The target was the ribosomal protein eL8/eL30/eS12/Gadd45 domain-containing protein from leotiomyceta.

Target sequence: MAGKKSKKGTDNINSRLALVMKSGKVTLGAKSTLKTLRSGKAKLVIIAANAPPLRKSELEYYAMLAKTPVHHFSGNNIELGTACGKLFRCATMAILDAGDSDILAVQ

Starting minibinder: GISPGEEEEIIQEVLAVLELSREISAFEMLQRTVKIAKRHRLSQADVDRIVDKAVEIFKRRLKERGEPPSDAFEDFAEMWAP

Predicted complex (target, then binder):
Amino acid sequence: MAGKKSKKGTDNINSRLALVMKSGKVTLGAKSTLKTLRSGKAKLVIIAANAPPLRKSELEYYAMLAKTPVHHFSGNNIELGTACGKLFRCATMAILDAGDSDILAVQ
Amino acid sequence: GISPGEEEEIIQEVLAVLELSREISAFEMLQRTVKIAKRHRLSQADVDRIVDKAVEIFKRRLKERGEPPSDAFEDFAEMWAP
Repeated sequence: MAGKKSKKGTDNINSRLALVMKSGKVTLGAKSTLKTLRSGKAKLVIIAANAPPLRKSELEYYAMLAKTPVHHFSGNNIELGTACGKLFRCATMAILDAGDSDILAVQ
Repeated sequence: GISPGEEEEIIQEVLAVLELSREISAFEMLQRTVKIAKRHRLSQADVDRIVDKAVEIFKRRLKERGEPPSDAFEDFAEMWAP
């Protein structure tokens, strides 16, 4: 990898998520994410900053069991939804296939 | 703004997506709903209101049928709540 960390500053998590939404495969929502973790298909879990604490703890526990990395998104569910496209809110999601995105490589 | 008759038509389009909640994922329901919203050039406020109304109607339909909501529907509904 060219390692363009600062030079690719605009290629942040938000741009990587947008590309996953276009070219990859995700689950959206806590129930679907838990199912994906239990089946071993989740490659990355993303949790918005305002996810309910009990829900967040449950997701973290199942991610630990599945050995799936968790990204704690710094924004709220509105901001995470906007990063994923617009027009919706997202508190919890899992990535199953990054498609053309390098989001899994930078974890 | 959109007229009440136009809003009702869009609600019915979203309801058609919700009726697929046992066959498609919350992500697919989202993709189709976003396409509906873009086709009708809905503002964020309009799409939030319309989807919330469609969700409430669909919940009532499930109750009348004696059916529990699917996980996909519940995940989808959370995407439109504050």

All structures here were predicted, and the binding outcomes were computed from them rather than measured.

The first step, A26G in binder helix 2, left predicted binding about the same, so the starting design remained the current lead. The alanine had only grazed target L28, and glycine made no lasting contact, suggesting that the methyl group contributed little.

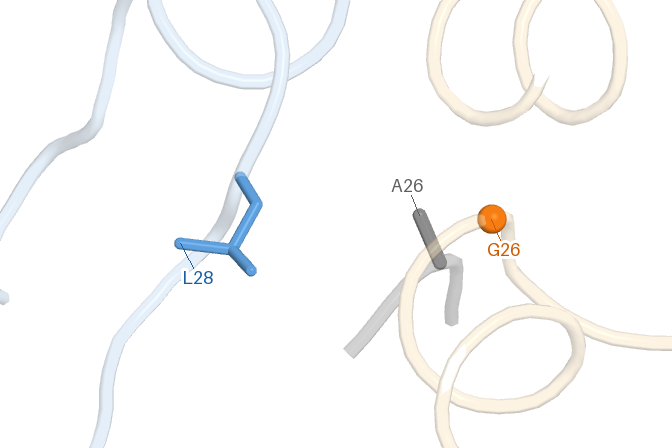
A26G beside target L28, with the old side chain in gray, the new one in orange and the target in blue. Dashes in these pictures mark polar contacts in a single prediction; the text follows the consensus of the predictions, so the two can differ.

D48F, in helix 3, was predicted to improve binding and was carried forward. The aspartate's salt bridge to target R89 gave way to a ring resting against target L87, F88 and R89. Binder M79 also reached target F88 and binder Q44 hydrogen-bonded to the target K86 backbone, while binder K38 left target L87. Covering this largely nonpolar loop was probably worth more than the charge pair.

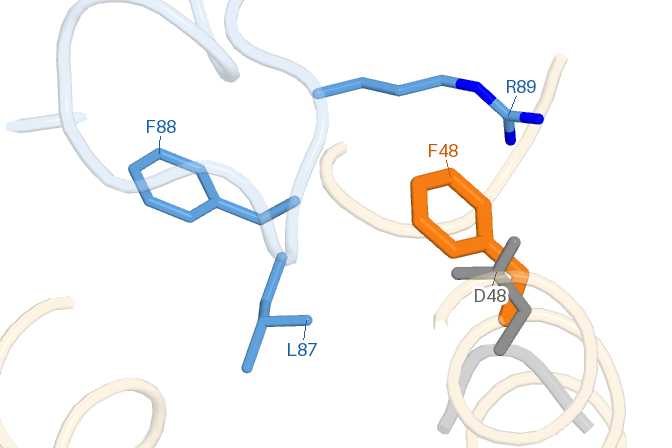
D48F with target L87, F88 and R89.

L30F, in helix 2, ranked worse than the current lead. Leucine had touched target F88, and phenylalanine reached L87 too, but binder V34 and F48 both lost contact with that leucine. The ring seemed to crowd out its neighbors.

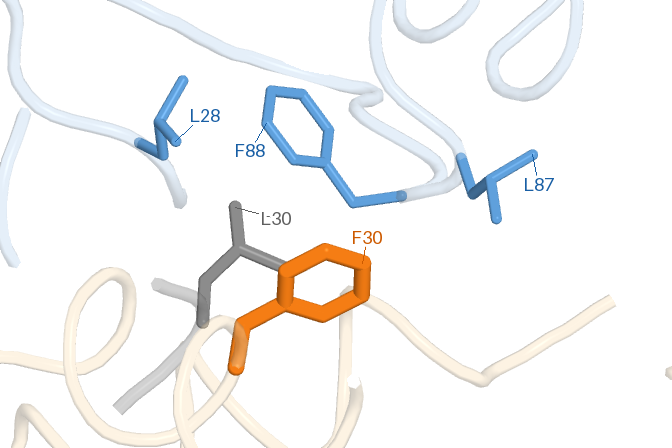
L30F near target L28, L87 and F88.

With E78W in helix 4, the design was expected to be a far weaker binder. The glutamate had paired with target R55 in the starting design but had no steady partner in the current lead. The tryptophan variant could not be placed reliably, so the contacts did not explain the loss.

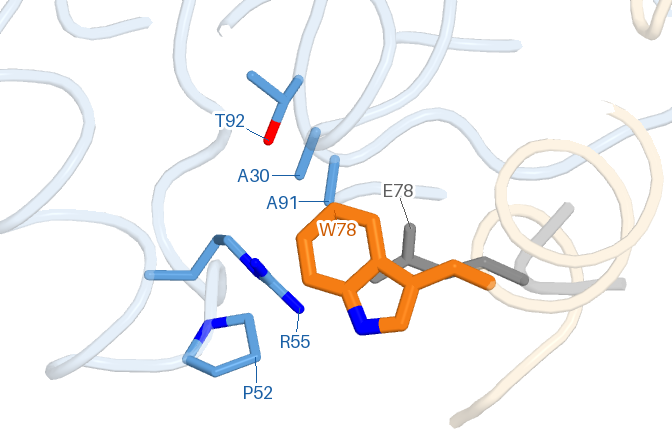
E78W among target A30, P52, R55, A91 and T92.

D75N, also in helix 4, was predicted to destabilize the complex severely. The aspartate had nestled against target G29 and K31, hydrogen-bonding to the backbone of A30, K31 and S32 and to the S32 side chain. Asparagine gave no trustworthy binding mode. Since the two are similar in size, the negative charge probably mattered, as a carboxylate suits a cluster of backbone NH groups.

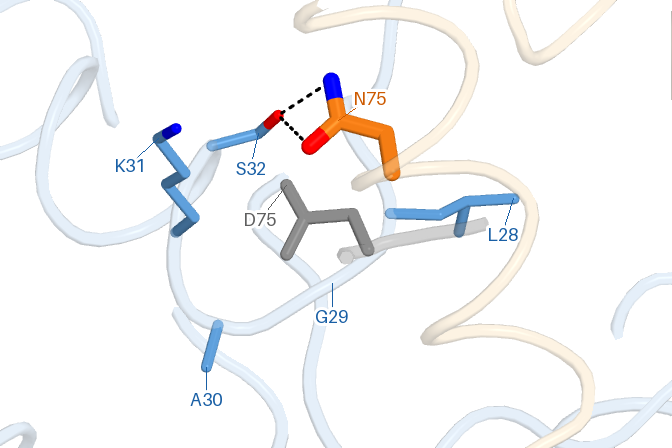
D75N at target residues L28 through S32.

The helix 3 substitution F48Q was predicted to impair binding. Where the ring had covered target L87, F88 and R89, glutamine only brushed R89, and binder M79 lost target F88. A restored salt bridge from binder E78 to target R55 apparently could not compensate.

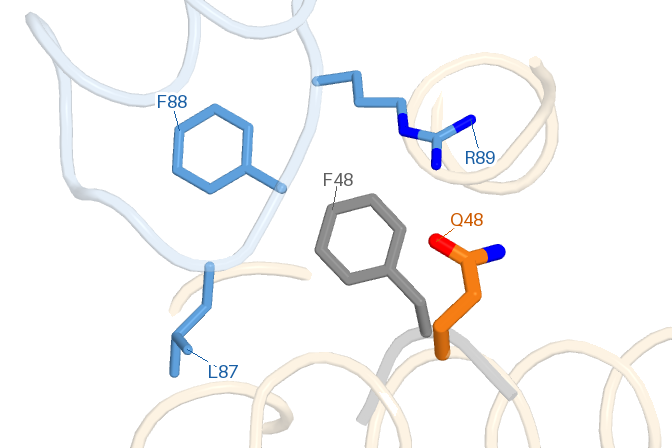
F48Q beside target L87, F88 and R89.

The next step combined M79Q and W80V in helix 4 and ranked worse. Methionine had touched target L28 and F88 and shared a backbone hydrogen bond with R89, whereas glutamine merely leaned on R89. Valine lost the tryptophan's contacts with target L87 and F88, and the binder shifted. Reduced nonpolar contact was a likely cause, though neither substitution was isolated.

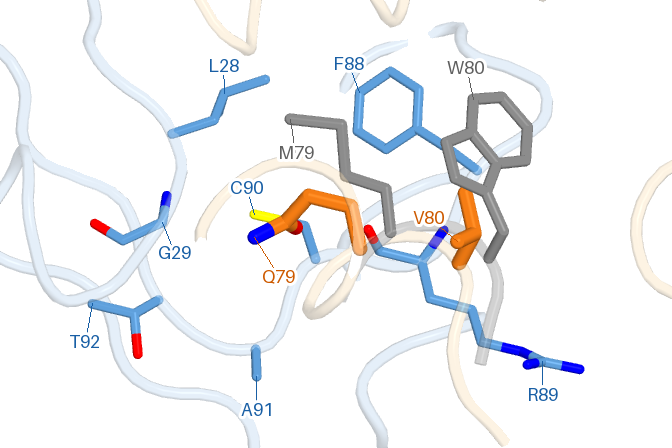
M79Q and W80V with target L28, G29 and F88 through T92.

Pairing F48I in helix 3 with D71E in helix 4 was predicted to impair binding greatly. Binder F48 had covered the target's L87 to R89 stretch, and binder D71 had formed salt bridges with target K31 and K35. The variant's placement was too uncertain to show which change was responsible.

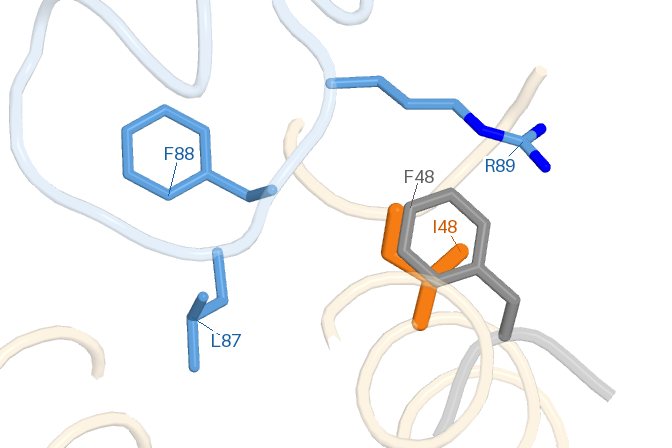
F48I next to target L87, F88 and R89.

W80Y, in helix 4, was predicted to stabilize the complex substantially, and this variant became the current lead. Tyrosine kept the tryptophan's contacts with target L87 and F88 and added a hydrogen bond to the L87 backbone, while its own backbone bonded to target R89. Binder K38 regained target L87, although binder Q44 lost its bond to target K86. A ring tipped with a hydroxyl seemed well matched to a loop offering both nonpolar side chains and free backbone groups.

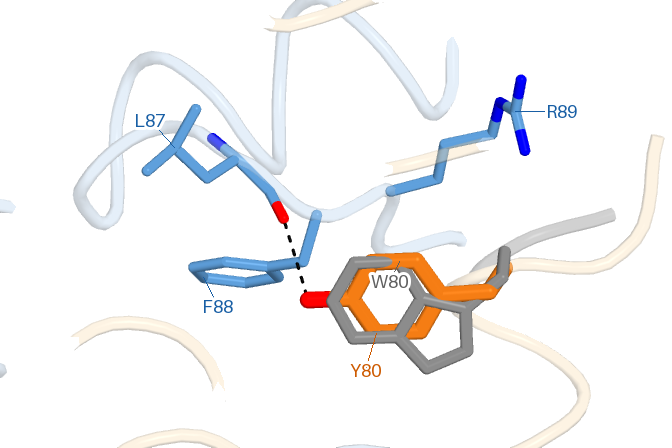
W80Y with target L87, F88 and R89.

Tried again alongside Y80, F48Q ranked far worse. Glutamine hydrogen-bonded to target R89 this time, but the ring's packing was gone, as was the backbone bond from binder Y80 to R89. A polar link again appeared a poor trade for broad coverage of the loop.

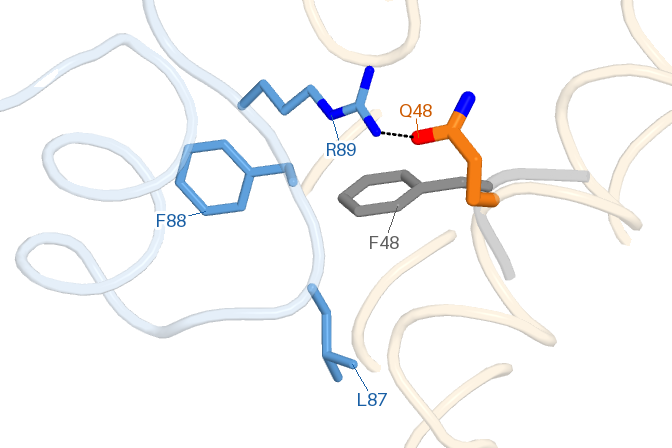
F48Q facing target L87, F88 and R89.

A variant with L30W in helix 2 and E74D in helix 4 was predicted to bind much worse. The binder sat differently: position 30 left target F88 for M64 and L65, and the salt bridge at position 74 moved from target K31 to R55. Either the added bulk or the shorter acid could have contributed.

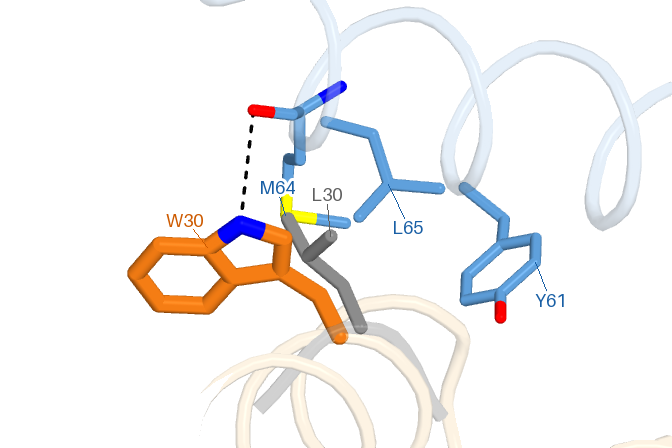
L30W near target Y61, M64 and L65, with the old binder laid onto the new pose.

L30M made no appreciable difference to predicted binding, and leucine was retained. Methionine lay against target F88 just as leucine had, suggesting that a flexible nonpolar chain of similar size could do the same job.

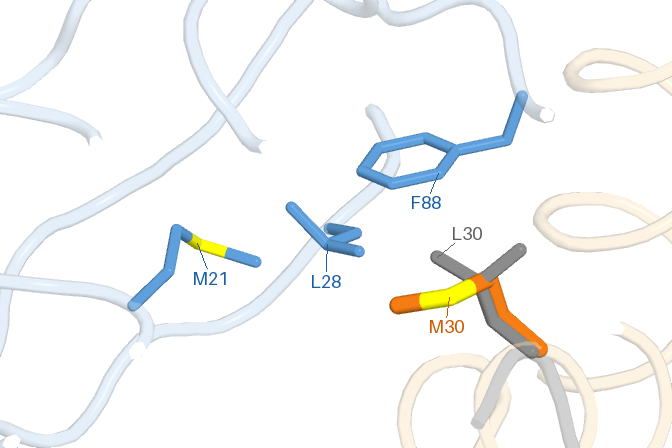
L30M with target M21, L28 and F88.

Together, V34I in helix 2 and Q44E in helix 3 were predicted to improve binding, and both entered the current lead. Isoleucine extended the valine's contact with target L87 to F88. Glutamate settled against target L87, where glutamine had only skimmed that residue and I78. Binder K38 lost target L87, and binder Y80 its backbone bond to target R89. Closer packing around the loop may have explained the gain, but the credit could not be divided.

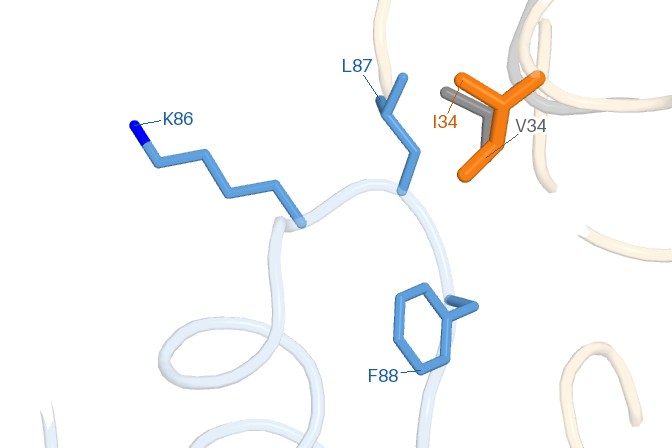
V34I beside target K86, L87 and F88.

D75L with M79V, both in helix 4, ranked far worse, and no dependable complex emerged. Leucine could not supply the aspartate's hydrogen bonds to target A30, K31 and S32, while valine was shorter than the methionine that had spanned target L28 and F88. Given D75N, losing the aspartate may have been enough by itself.

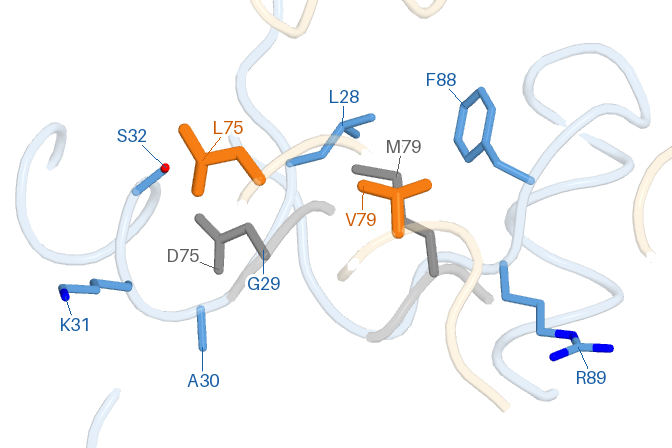
D75L and M79V with target L28 through S32, F88 and R89.

The helix 2 pair L30Q and I34E was predicted to destabilize the complex markedly. Glutamine still touched target F88, but glutamate traded the isoleucine's contacts with target L87 and F88 for a salt bridge to K86. Binder Y80 also lost both its packing and its hydrogen bond with target L87. Two polar residues seemed ill suited to this greasy patch.

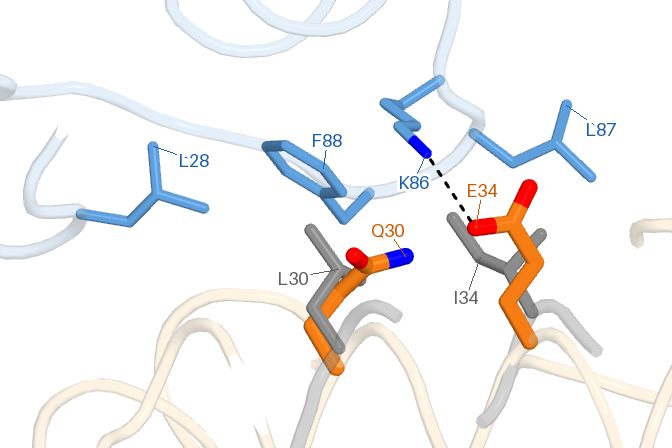
I34E and L30Q near target L28, K86, L87 and F88.

The I34W variant was expected to be a weaker binder. Tryptophan kept the contacts with target L87 and F88, added G85 and hydrogen-bonded to the K86 backbone. Those contacts did not explain the decline, although the large ring may have fitted awkwardly.

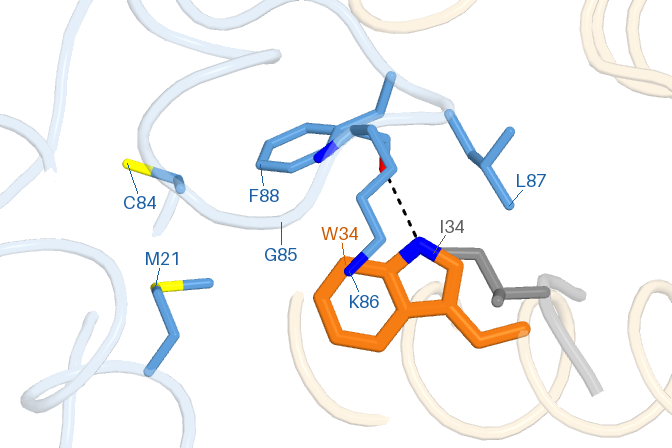
I34W with target M21 and C84 through F88.

Combining I34N in helix 2 with M79Q in helix 4 was predicted to impair binding sharply. Asparagine held target L87 but lost F88. Glutamine kept target F88 and the backbone bond to R89, but lay against R89 instead of L28. Binder E44 and F48 also came away from target L87, and binder Y80 lost its hydrogen bond there, so the added polarity probably loosened the whole cluster.

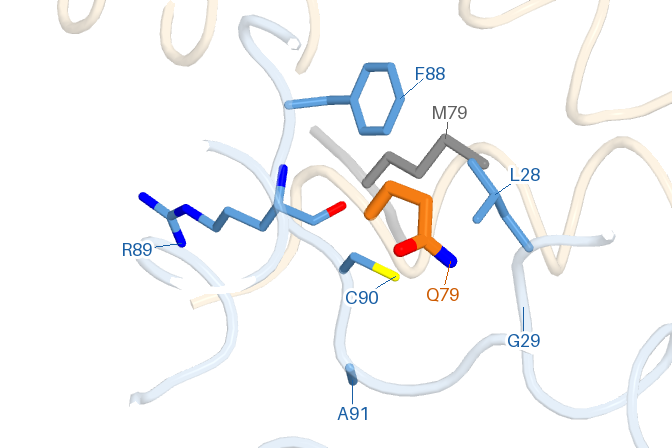
M79Q among target L28, G29 and F88 through A91.

On its own, L30W ranked worse than the current lead. Tryptophan reached target M21 and G85 in addition to F88, but binder I34 lost its contact with F88. As with L30F, an aromatic ring here appeared to gain ground at a neighbor's expense.

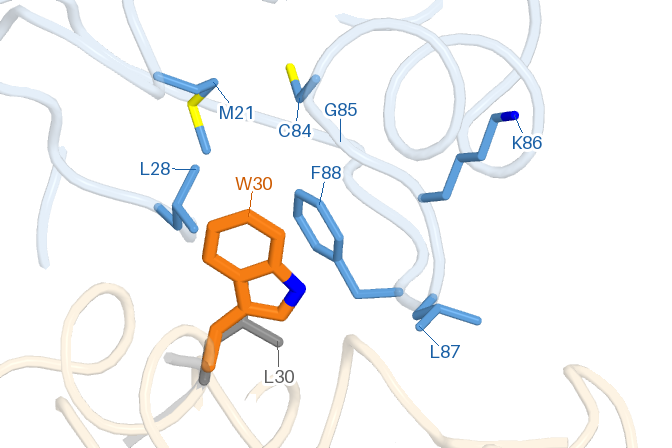
L30W beside target M21, L28 and C84 through F88.

The best design overall carried V34I, Q44E, D48F and W80Y. Its interface was modelled with confidence, and it was predicted to bind far better than the start.

Final sequence: GISPGEEEEIIQEVLAVLELSREISAFEMLQRTIKIAKRHRLSEADVFRIVDKAVEIFKRRLKERGEPPSDAFEDFAEMYAP

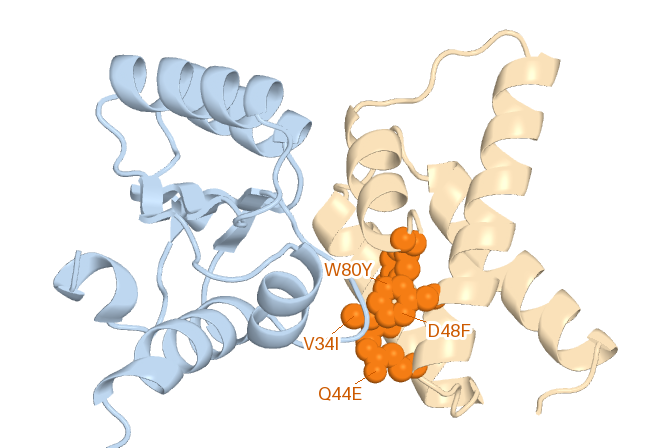
The final complex, with the target in pale blue, the binder in pale orange and the side chains that differ from the start as orange spheres.

The predictions favored a binder that wrapped the target's L87, F88 and R89 loop in nonpolar side chains of suitable size. That meant phenylalanine at 48, tyrosine at 80 to combine packing with a hydrogen bond, and leucine or methionine at 30. Isoleucine at 34 and glutamate at 44 were favored as a pair. Binder M79 linked target L28 and F88, though it was only varied alongside other positions, and binder F27, never varied, covered target M21, V26 and L28.

At the target's A30 to S32 helix segment, the predictions strongly favored aspartate at binder position 75. Around it, binder D71, E74 and E78 supplied acids for target K31, K35 and R55. The changes to avoid, by these predictions, were removing the charge at 75, aromatic rings at 30, tryptophan at 34 or 78, polar residues at 48, and combinations that made 30, 34 or 79 polar.